Nanobody variants against a DUF4286 family protein

The target is a DUF4286 family protein from Bacteroidota, and the sequence used here may be one domain of it. The site spans beta strands, nearby loops and one side of a helix, with hydrophobic residues flanked by charged ones.

Target sequence: MYLYNITYLVSHDIEQDWMRWMKELHVPEMLSTELFTHYRIMRLIEVDQTEGITYAFQFYIEKSVDYKKYISDFAPALRQKAIEKWGDQVVAFRTLMETVQ

Starting nanobody (VHH) sequence: AVQLQASGGGFVQPGGSLRLSCAASGFTFRRAILGWFRQAPGKEREFVSYIIPAFGITYYADSVKGRFTISRDNSKNTVYLQMNSLRAEDTATYYCAKMLDPDDYSPNSPDIYWGQGTQVTVSS

In silico complex, binder last:
Amino acid sequence: MYLYNITYLVSHDIEQDWMRWMKELHVPEMLSTELFTHYRIMRLIEVDQTEGITYAFQFYIEKSVDYKKYISDFAPALRQKAIEKWGDQVVAFRTLMETVQ
Amino acid sequence: AVQLQASGGGFVQPGGSLRLSCAASGFTFRRAILGWFRQAPGKEREFVSYIIPAFGITYYADSVKGRFTISRDNSKNTVYLQMNSLRAEDTATYYCAKMLDPDDYSPNSPDIYWGQGTQVTVSS
Repeated sequence: MYLYNITYLVSHDIEQDWMRWMKELHVPEMLSTELFTHYRIMRLIEVDQTEGITYAFQFYIEKSVDYKKYISDFAPALRQKAIEKWGDQVVAFRTLMETVQ
Repeated sequence: AVQLQASGGGFVQPGGSLRLSCAASGFTFRRAILGWFRQAPGKEREFVSYIIPAFGITYYADSVKGRFTISRDNSKNTVYLQMNSLRAEDTATYYCAKMLDPDDYSPNSPDIYWGQGTQVTVSS
């Protein structure tokens, strides 16, 4: 079991529009790959919010082959779509985790 | 407009150290991913390091890991590259950059905004 965690630092100016776009368009497109079992949205608290709100979108993946397929076949285009729409108002970085227990 | 000015290059002997600085303007520095790239004569520009605007997250090319340290000072809108244990193969023009995607550090990426370079020469 793998967790593909995307941390987003989202400008206050676009946060509501961005969250709507994530839920209505971007996440559905990610899920349409059929490589994720489910996902959760977490908001980071007790962090510096001067420049925006920080979210963790946590996508669960059953097998390493599914993760590798997502990274190689889908992730570059999906990242580019987000960058084209939001530019530097959204910073995203990814961490991959595997189940230890 | 994005402006990035790298400085601090020079001549140094193998095993020596240099610190590069890059002053930035024309964008919100505290929110930006900043990076360093280098280009040796006759070679393609290559990734060196980046720093994420949150959580102290940094990333390094294997060739510089353990020798180079990227850092940032948001109060001065400045990113730094501390280069230790310099080798002849580190000789290059060094460029600082603003990056939109830490997962795409290809020098041909349209999501990288380049500064002016500074020359580092490592020779006996």

Nothing here is measured; all structures and outcomes come from structure prediction. Residues are numbered sequentially along each chain, without an antibody numbering scheme.

At the start, the binder's CDR1 reaches target loop residues Asp48, Glu51, Asp88 and Gln89. CDR2 lies over the target's strands at Thr54, Val91 and Phe93. CDR3 meets the target's helix at Arg79, Gln80 and Ile83, and also pairs with its Asp88 and Arg94.

The first candidate changes binder arginine 31 to lysine and aspartate 111 to arginine. Arg31, in CDR1, hydrogen bonds to the backbone of target Leu9, Glu51, Asp88 and Gln89, while Asp111, in CDR3, bonds to target Gln80 and touches Ile83. The pair is strongly disfavored by the calculation. Lys31 trades the backbone bonds for one to target Ser11, and Arg111 keeps the aspartate's partners. The lost bonds are a likely cost, although this candidate cannot separate the substitutions.

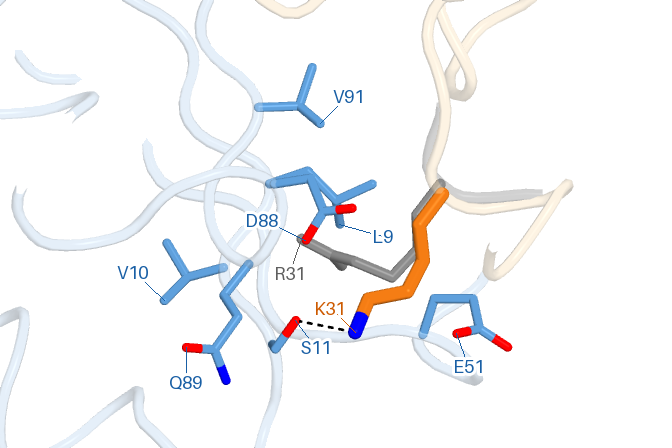
Arginine 31 to lysine, with the old side chain gray, the new one orange and target residues, including Leu9, Ser11, Glu51 and Asp88, blue. Throughout, dashed lines are the polar contacts of just the one model drawn; the text counts only contacts that most of the models share.

Again from the starting design, binder aspartate 111 goes to asparagine, at the contact with target Gln80 and Ile83. This is a better predicted binder and becomes the best design so far. Asn111 keeps both contacts, while binder Asp101 moves its salt bridge from target Arg79 to Arg94. A neutral amide may be easier to bury beside Ile83 than a carboxylate, and it can still hydrogen bond.

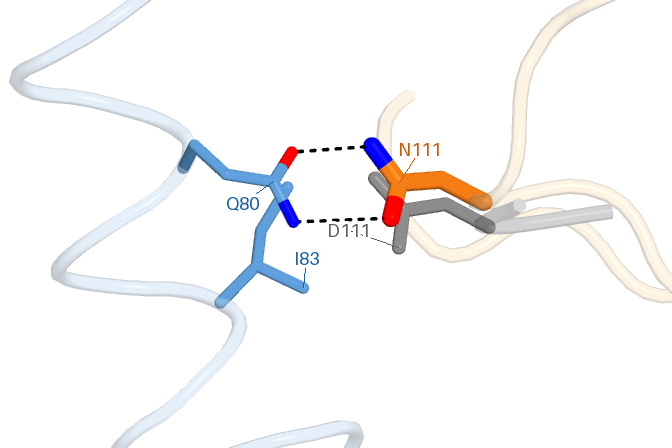
Aspartate 111 to asparagine, beside target Gln80 and Ile83.

With Asn111 carried forward, binder arginine 31 to lysine is tried alone, replacing the side chain that bonds to the target's backbone. The calculation disfavors it. Lys31 bonds to target Ser11 and the Glu51 backbone but lets go of Leu9, Asp88 and Gln89. Since the charge is unchanged, arginine's advantage probably lies in its broad guanidinium group, which donates hydrogen bonds in several directions.

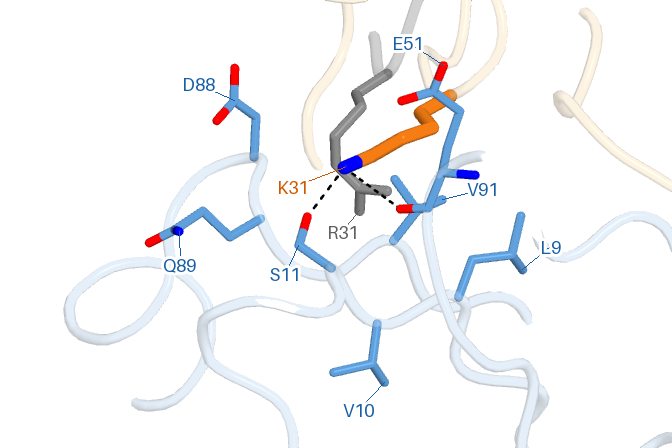
Arginine 31 to lysine, among target Leu9, Ser11, Glu51, Asp88 and Gln89.

The next candidate combines arginine 31 to serine with isoleucine 33 to proline in CDR1. Arg31 holds the target's backbone, and Ile33 rests against target Val91. The result is a much poorer predicted binder. Ser31 only touches target Glu51, Pro33 stays by Val91, and binder Phe55 shifts toward target Thr7, Tyr8 and Leu9. Serine seems too short for the backbone bonds, and proline may distort the loop; either could be responsible.

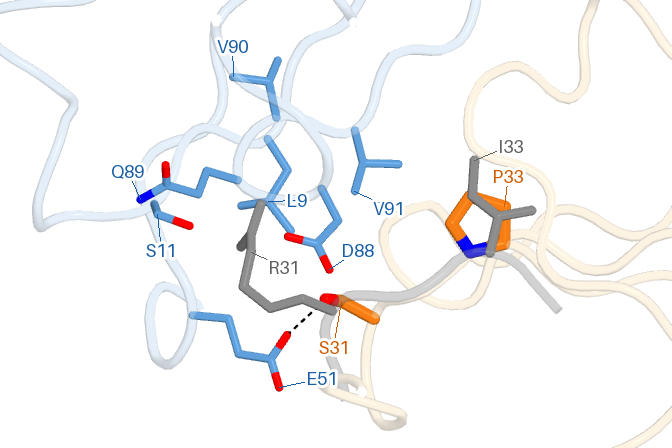
Arginine 31 to serine and isoleucine 33 to proline, with target Glu51, Asp88, Gln89 and Val91.

Binder isoleucine 33 to arginine alters the contact with target Val91 on its own. It is heavily disfavored by the calculation. The nanobody can no longer be placed reliably, so there are no new contacts to read. A long, charged side chain plausibly fits badly against this hydrophobic spot.

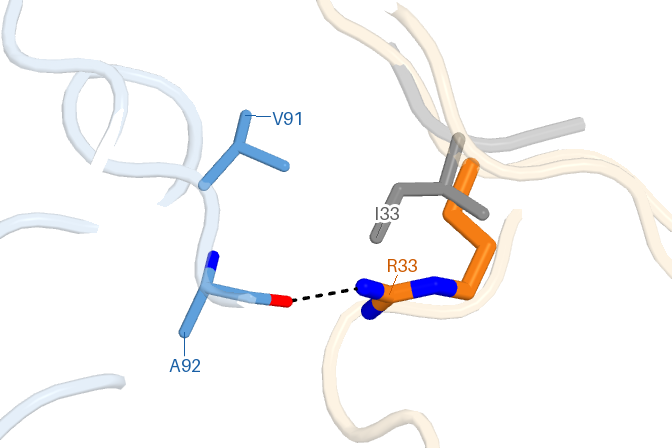
Isoleucine 33 to arginine, near target Val91 and Ala92.

Binder phenylalanine 55 to aspartate comes together with asparagine 111 to glutamine. Phe55, in CDR2, sits against target Leu44, Val47 and Thr54, and Asn111 meets target Gln80 and Ile83. Predicted binding is far poorer, and no dependable arrangement of the complex emerges. Putting a carboxylate in a largely nonpolar patch is a likely penalty, but the longer amide at 111 may contribute.

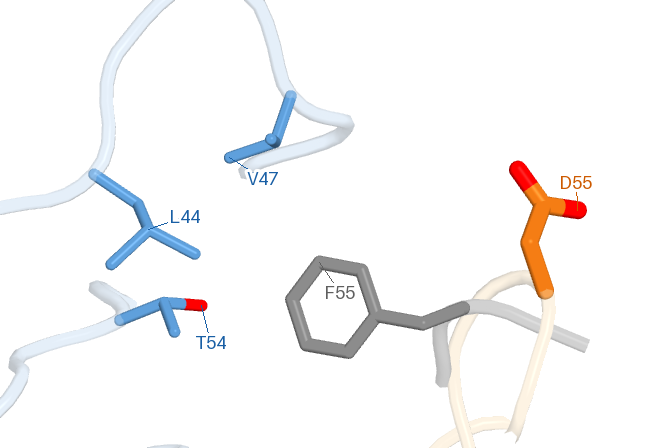
Phenylalanine 55 to aspartate, with target Leu44, Val47 and Thr54.

In CDR3, aspartate 101 to proline replaces a residue that forms a salt bridge with target Arg94. The calculation disfavors this by a wide margin. Pro101 leans on target Ile83 and has no charge to offer Arg94. The missing ion pair probably matters, and proline's rigid backbone may also strain the loop.

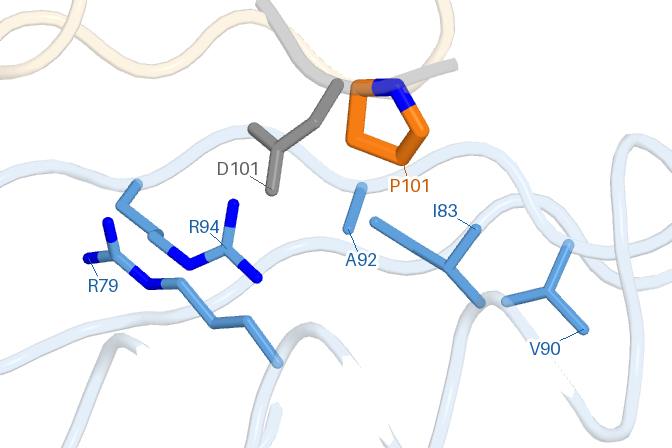
Aspartate 101 to proline, near target Arg79, Ile83 and Arg94.

Binder aspartate 104 to lysine changes a CDR3 residue with no lasting target contact. This candidate is a much poorer predicted binder. Lys104 has no regular partner either, but the interface shifts: binder Leu100 gains a backbone hydrogen bond with target Ala92, while binder Arg31, Pro53 and Lys98 lose some packing. Direct contacts do not explain the result. The charge reversal may reshape the loop or make it less suited to target Arg79 and Arg94.

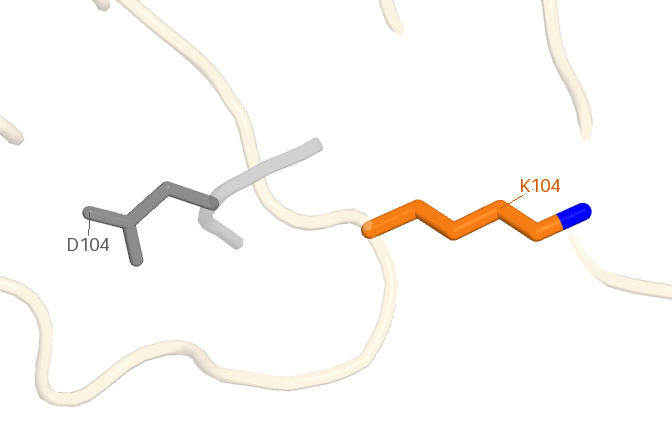
Aspartate 104 to lysine, with the old binder laid onto the new pose and no target residue close enough to draw.

Next door, binder aspartate 103 goes to alanine, at another salt bridge with target Arg94. The calculation is about indifferent, and the substitution is not kept. Ala103 touches target Arg79, and binder Asp104 forms a salt bridge with that same arginine. This new pairing, with Asp101 still on Arg94, may offset the loss.

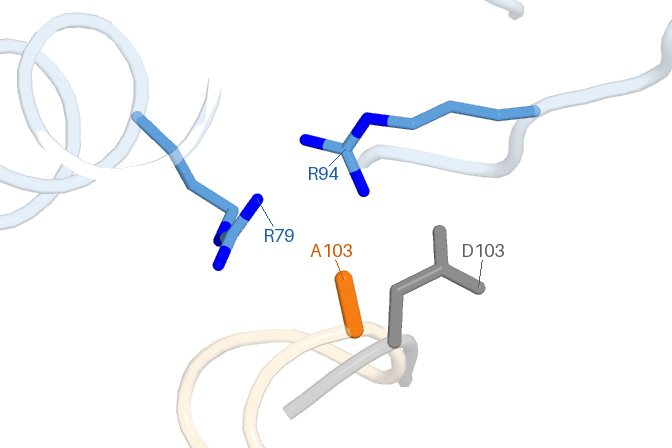
Aspartate 103 to alanine, with target Arg79 and Arg94.

In CDR2, proline 53 to phenylalanine replaces a residue lying against target Val91. The calculation favors it, making this the best design so far. Phe53 has no persistent target contact, and binder Arg31 even gives up its bonds to the backbone of target Leu9 and Gln89. The contacts do not account for the gain; removing proline may let the loop settle differently.

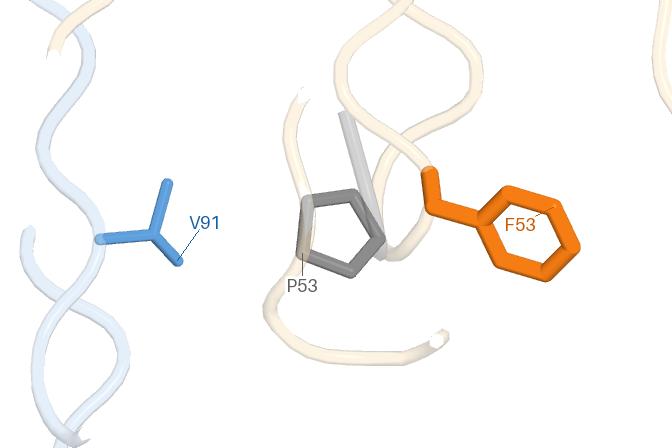
Proline 53 to phenylalanine, near target Val91.

On the design carrying Phe53 and Asn111, isoleucine 52 goes to histidine and aspartate 103 to tyrosine. Binder Ile52 touches target Phe93, and Asp103 pairs with target Arg94. Together they give a far poorer predicted binder. His52 moves to target Val91 and bonds to the Ala92 backbone, while Tyr103 lies along target Arg79 and Arg94. Binder Asp101 switches to Arg79, so Arg94 loses its acidic partners. That loss or the lost contact with Phe93 could explain the decline.

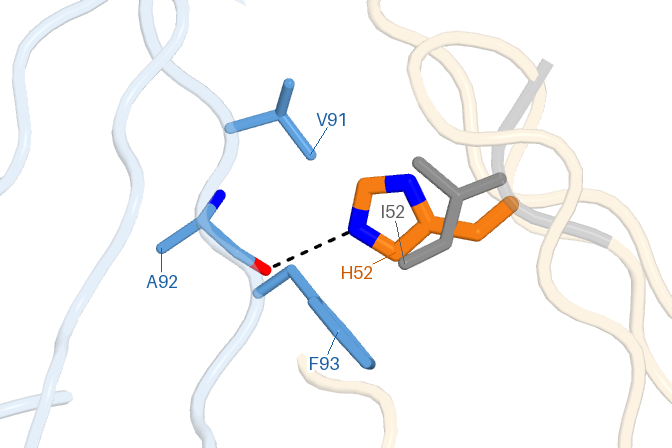
Isoleucine 52 to histidine, with target Val91, Ala92 and Phe93.

Binder isoleucine 33 to tyrosine puts an aromatic ring at the contact with target Val91. It is disfavored by the calculation. Tyr33 touches target Val91 and Ala92 and bonds to the Ala92 backbone, but binder Pro102 loses Ala92, and Asp101 and Asp103 lose their bridges to target Arg94. The larger side chain appears to gain its contacts at the expense of CDR3.

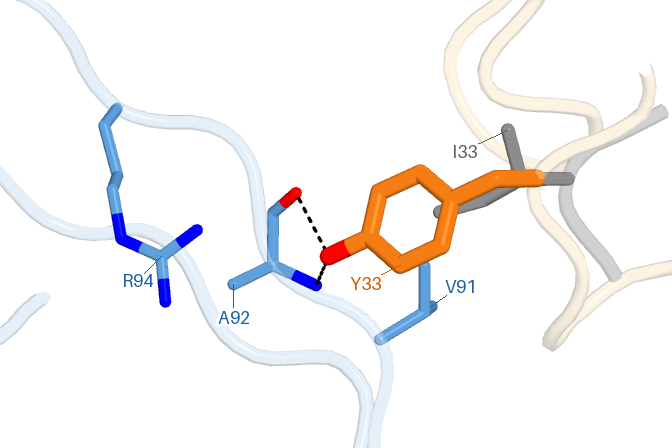
Isoleucine 33 to tyrosine, with target Val91, Ala92 and Arg94.

Glycine 56 to aspartate adds a side chain at a CDR2 position that has no regular target partner. Predicted binding is essentially unchanged, and the best design so far stays as it is. Asp56 also makes no lasting contact, although binder Ala54 now touches target Leu9. The charge is probably tolerated because it stays outside the interface.

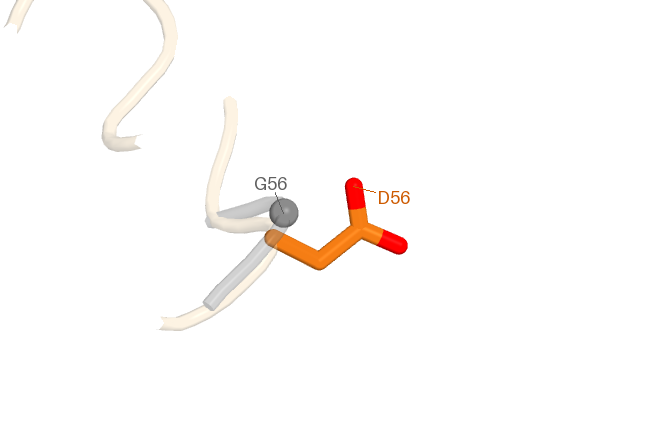
Glycine 56 to aspartate, with no target residue near enough to show.

Another candidate pairs binder isoleucine 57 to asparagine with aspartate 101 to asparagine. Ile57 rests on target Phe93, while Asp101 touches target Ile83 and pairs with Arg94. The calculation strongly disfavors the combination. The asparagines stay by Phe93 and Ile83 respectively, but the salt bridges to Arg94 disappear, including that of binder Asp103. Lost charge and a more polar neighbor for Phe93 are both plausible causes.

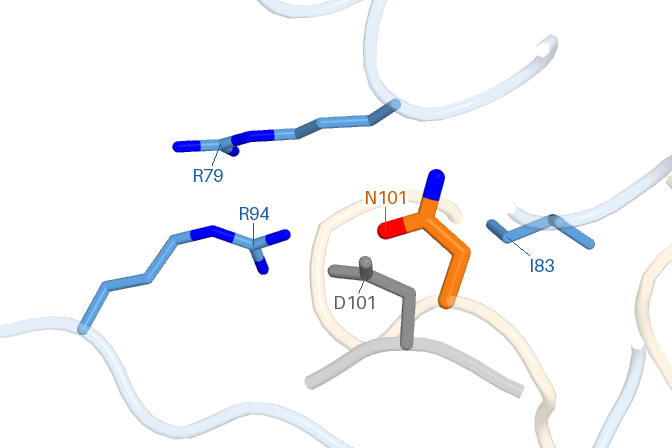
Aspartate 101 to asparagine, near target Arg79, Ile83 and Arg94.

Binder phenylalanine 53 to isoleucine is combined with glycine 56 to aspartate; neither old residue holds a consistent target contact. This is a better predicted binder, and both substitutions enter the best design so far. The new residues also lack lasting contacts, while binder Arg31 gains one with target Val91. Because Asp56 alone makes little difference, the gain points to Ile53, by itself or together with Asp56. An effect on loop shape is possible, but the contacts do not settle it.

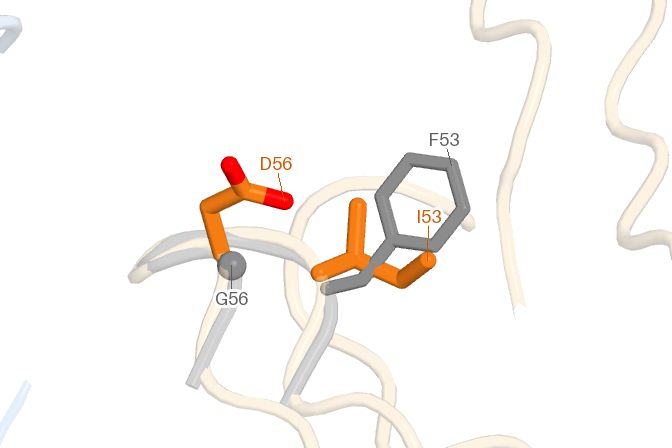
Phenylalanine 53 to isoleucine and glycine 56 to aspartate, with no target residue within drawing distance.

From that design, binder aspartate 101 goes to alanine, at its salt bridge with target Arg94. The candidate is a poorer predicted binder. Ala101 only grazes target Ile83, and a new bridge from binder Asp103 to target Arg79 does not appear to compensate. Taken with the proline and asparagine candidates, this suggests that position 101 needs its negative charge.

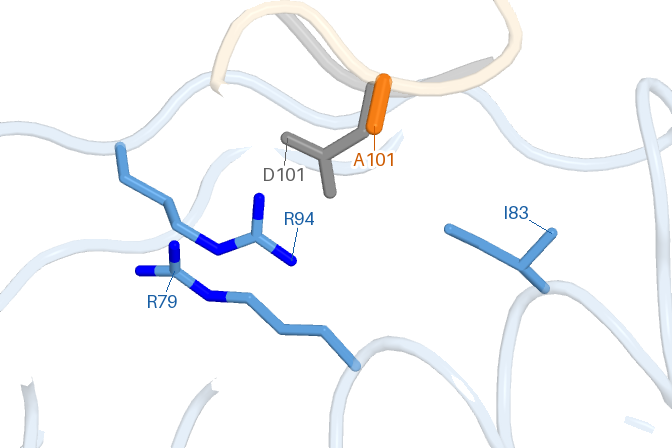
Aspartate 101 to alanine, with target Arg79, Ile83 and Arg94.

Binder lysine 98 to glycine removes a CDR3 side chain that lies against target Asp88 and forms a salt bridge with it. The substitution is sharply disfavored by the calculation, which finds no trustworthy placement for the nanobody. Loss of the ion pair and added flexibility at the base of CDR3 may both contribute.

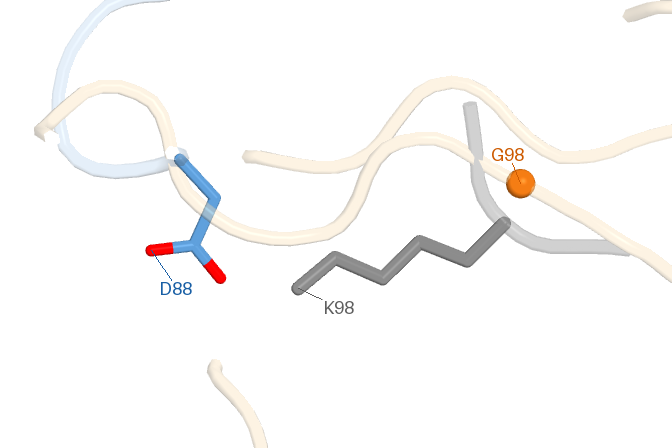
Lysine 98 to glycine beside target Asp88, with the variant laid onto the earlier design's pose.

The best design overall differs from the start by proline 53 to isoleucine, glycine 56 to aspartate and aspartate 111 to asparagine. It is a far better predicted binder than the starting design, and its interface is modelled with confidence.

Final sequence: AVQLQASGGGFVQPGGSLRLSCAASGFTFRRAILGWFRQAPGKEREFVSYIIIAFDITYYADSVKGRFTISRDNSKNTVYLQMNSLRAEDTATYYCAKMLDPDDYSPNSPNIYWGQGTQVTVSS

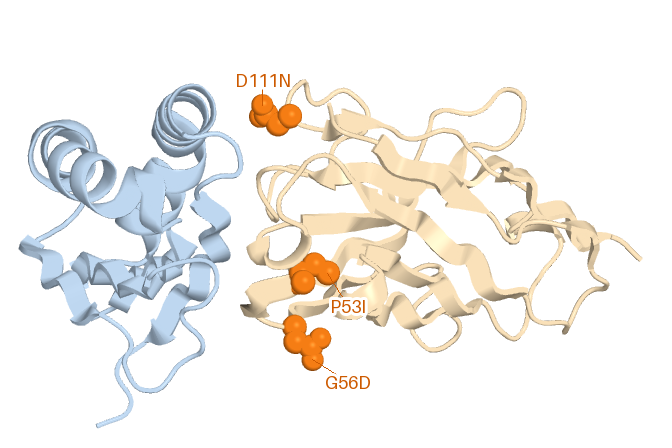
The whole final complex, with the target pale blue, the binder pale orange and the side chains that differ from the start as orange spheres.

Against this target, the predictions favor nonpolar contacts on the strands, surrounded by matched polar groups. Binder position 31 prefers arginine, which in the final model bonds to the backbone of target Glu51 and Asp88 and forms a salt bridge with Glu51. Lysine at 98 and aspartate at 101 are favored opposite target Asp88 and Arg94, and a neutral asparagine at 111 suits target Gln80 and Ile83. Binder Arg30, Leu100 and Pro102 also contact the target, but their preferences are untested.

On the strands, a medium aliphatic side chain at binder position 33 suits target Val91. Binder Phe55 and Ile57 cover target Phe93, although the case for keeping positions 52, 55 and 57 hydrophobic rests on paired substitutions. Position 53 does better with isoleucine or phenylalanine than with proline, while 56 tolerates aspartate and 103 tolerates alanine. The predictions argue against shortening Arg31, putting charge or bulk at 33, removing Lys98, neutralizing Asp101 or making 104 positive. New contacts do not appear to help when they cost CDR3 its pairing with target Arg94.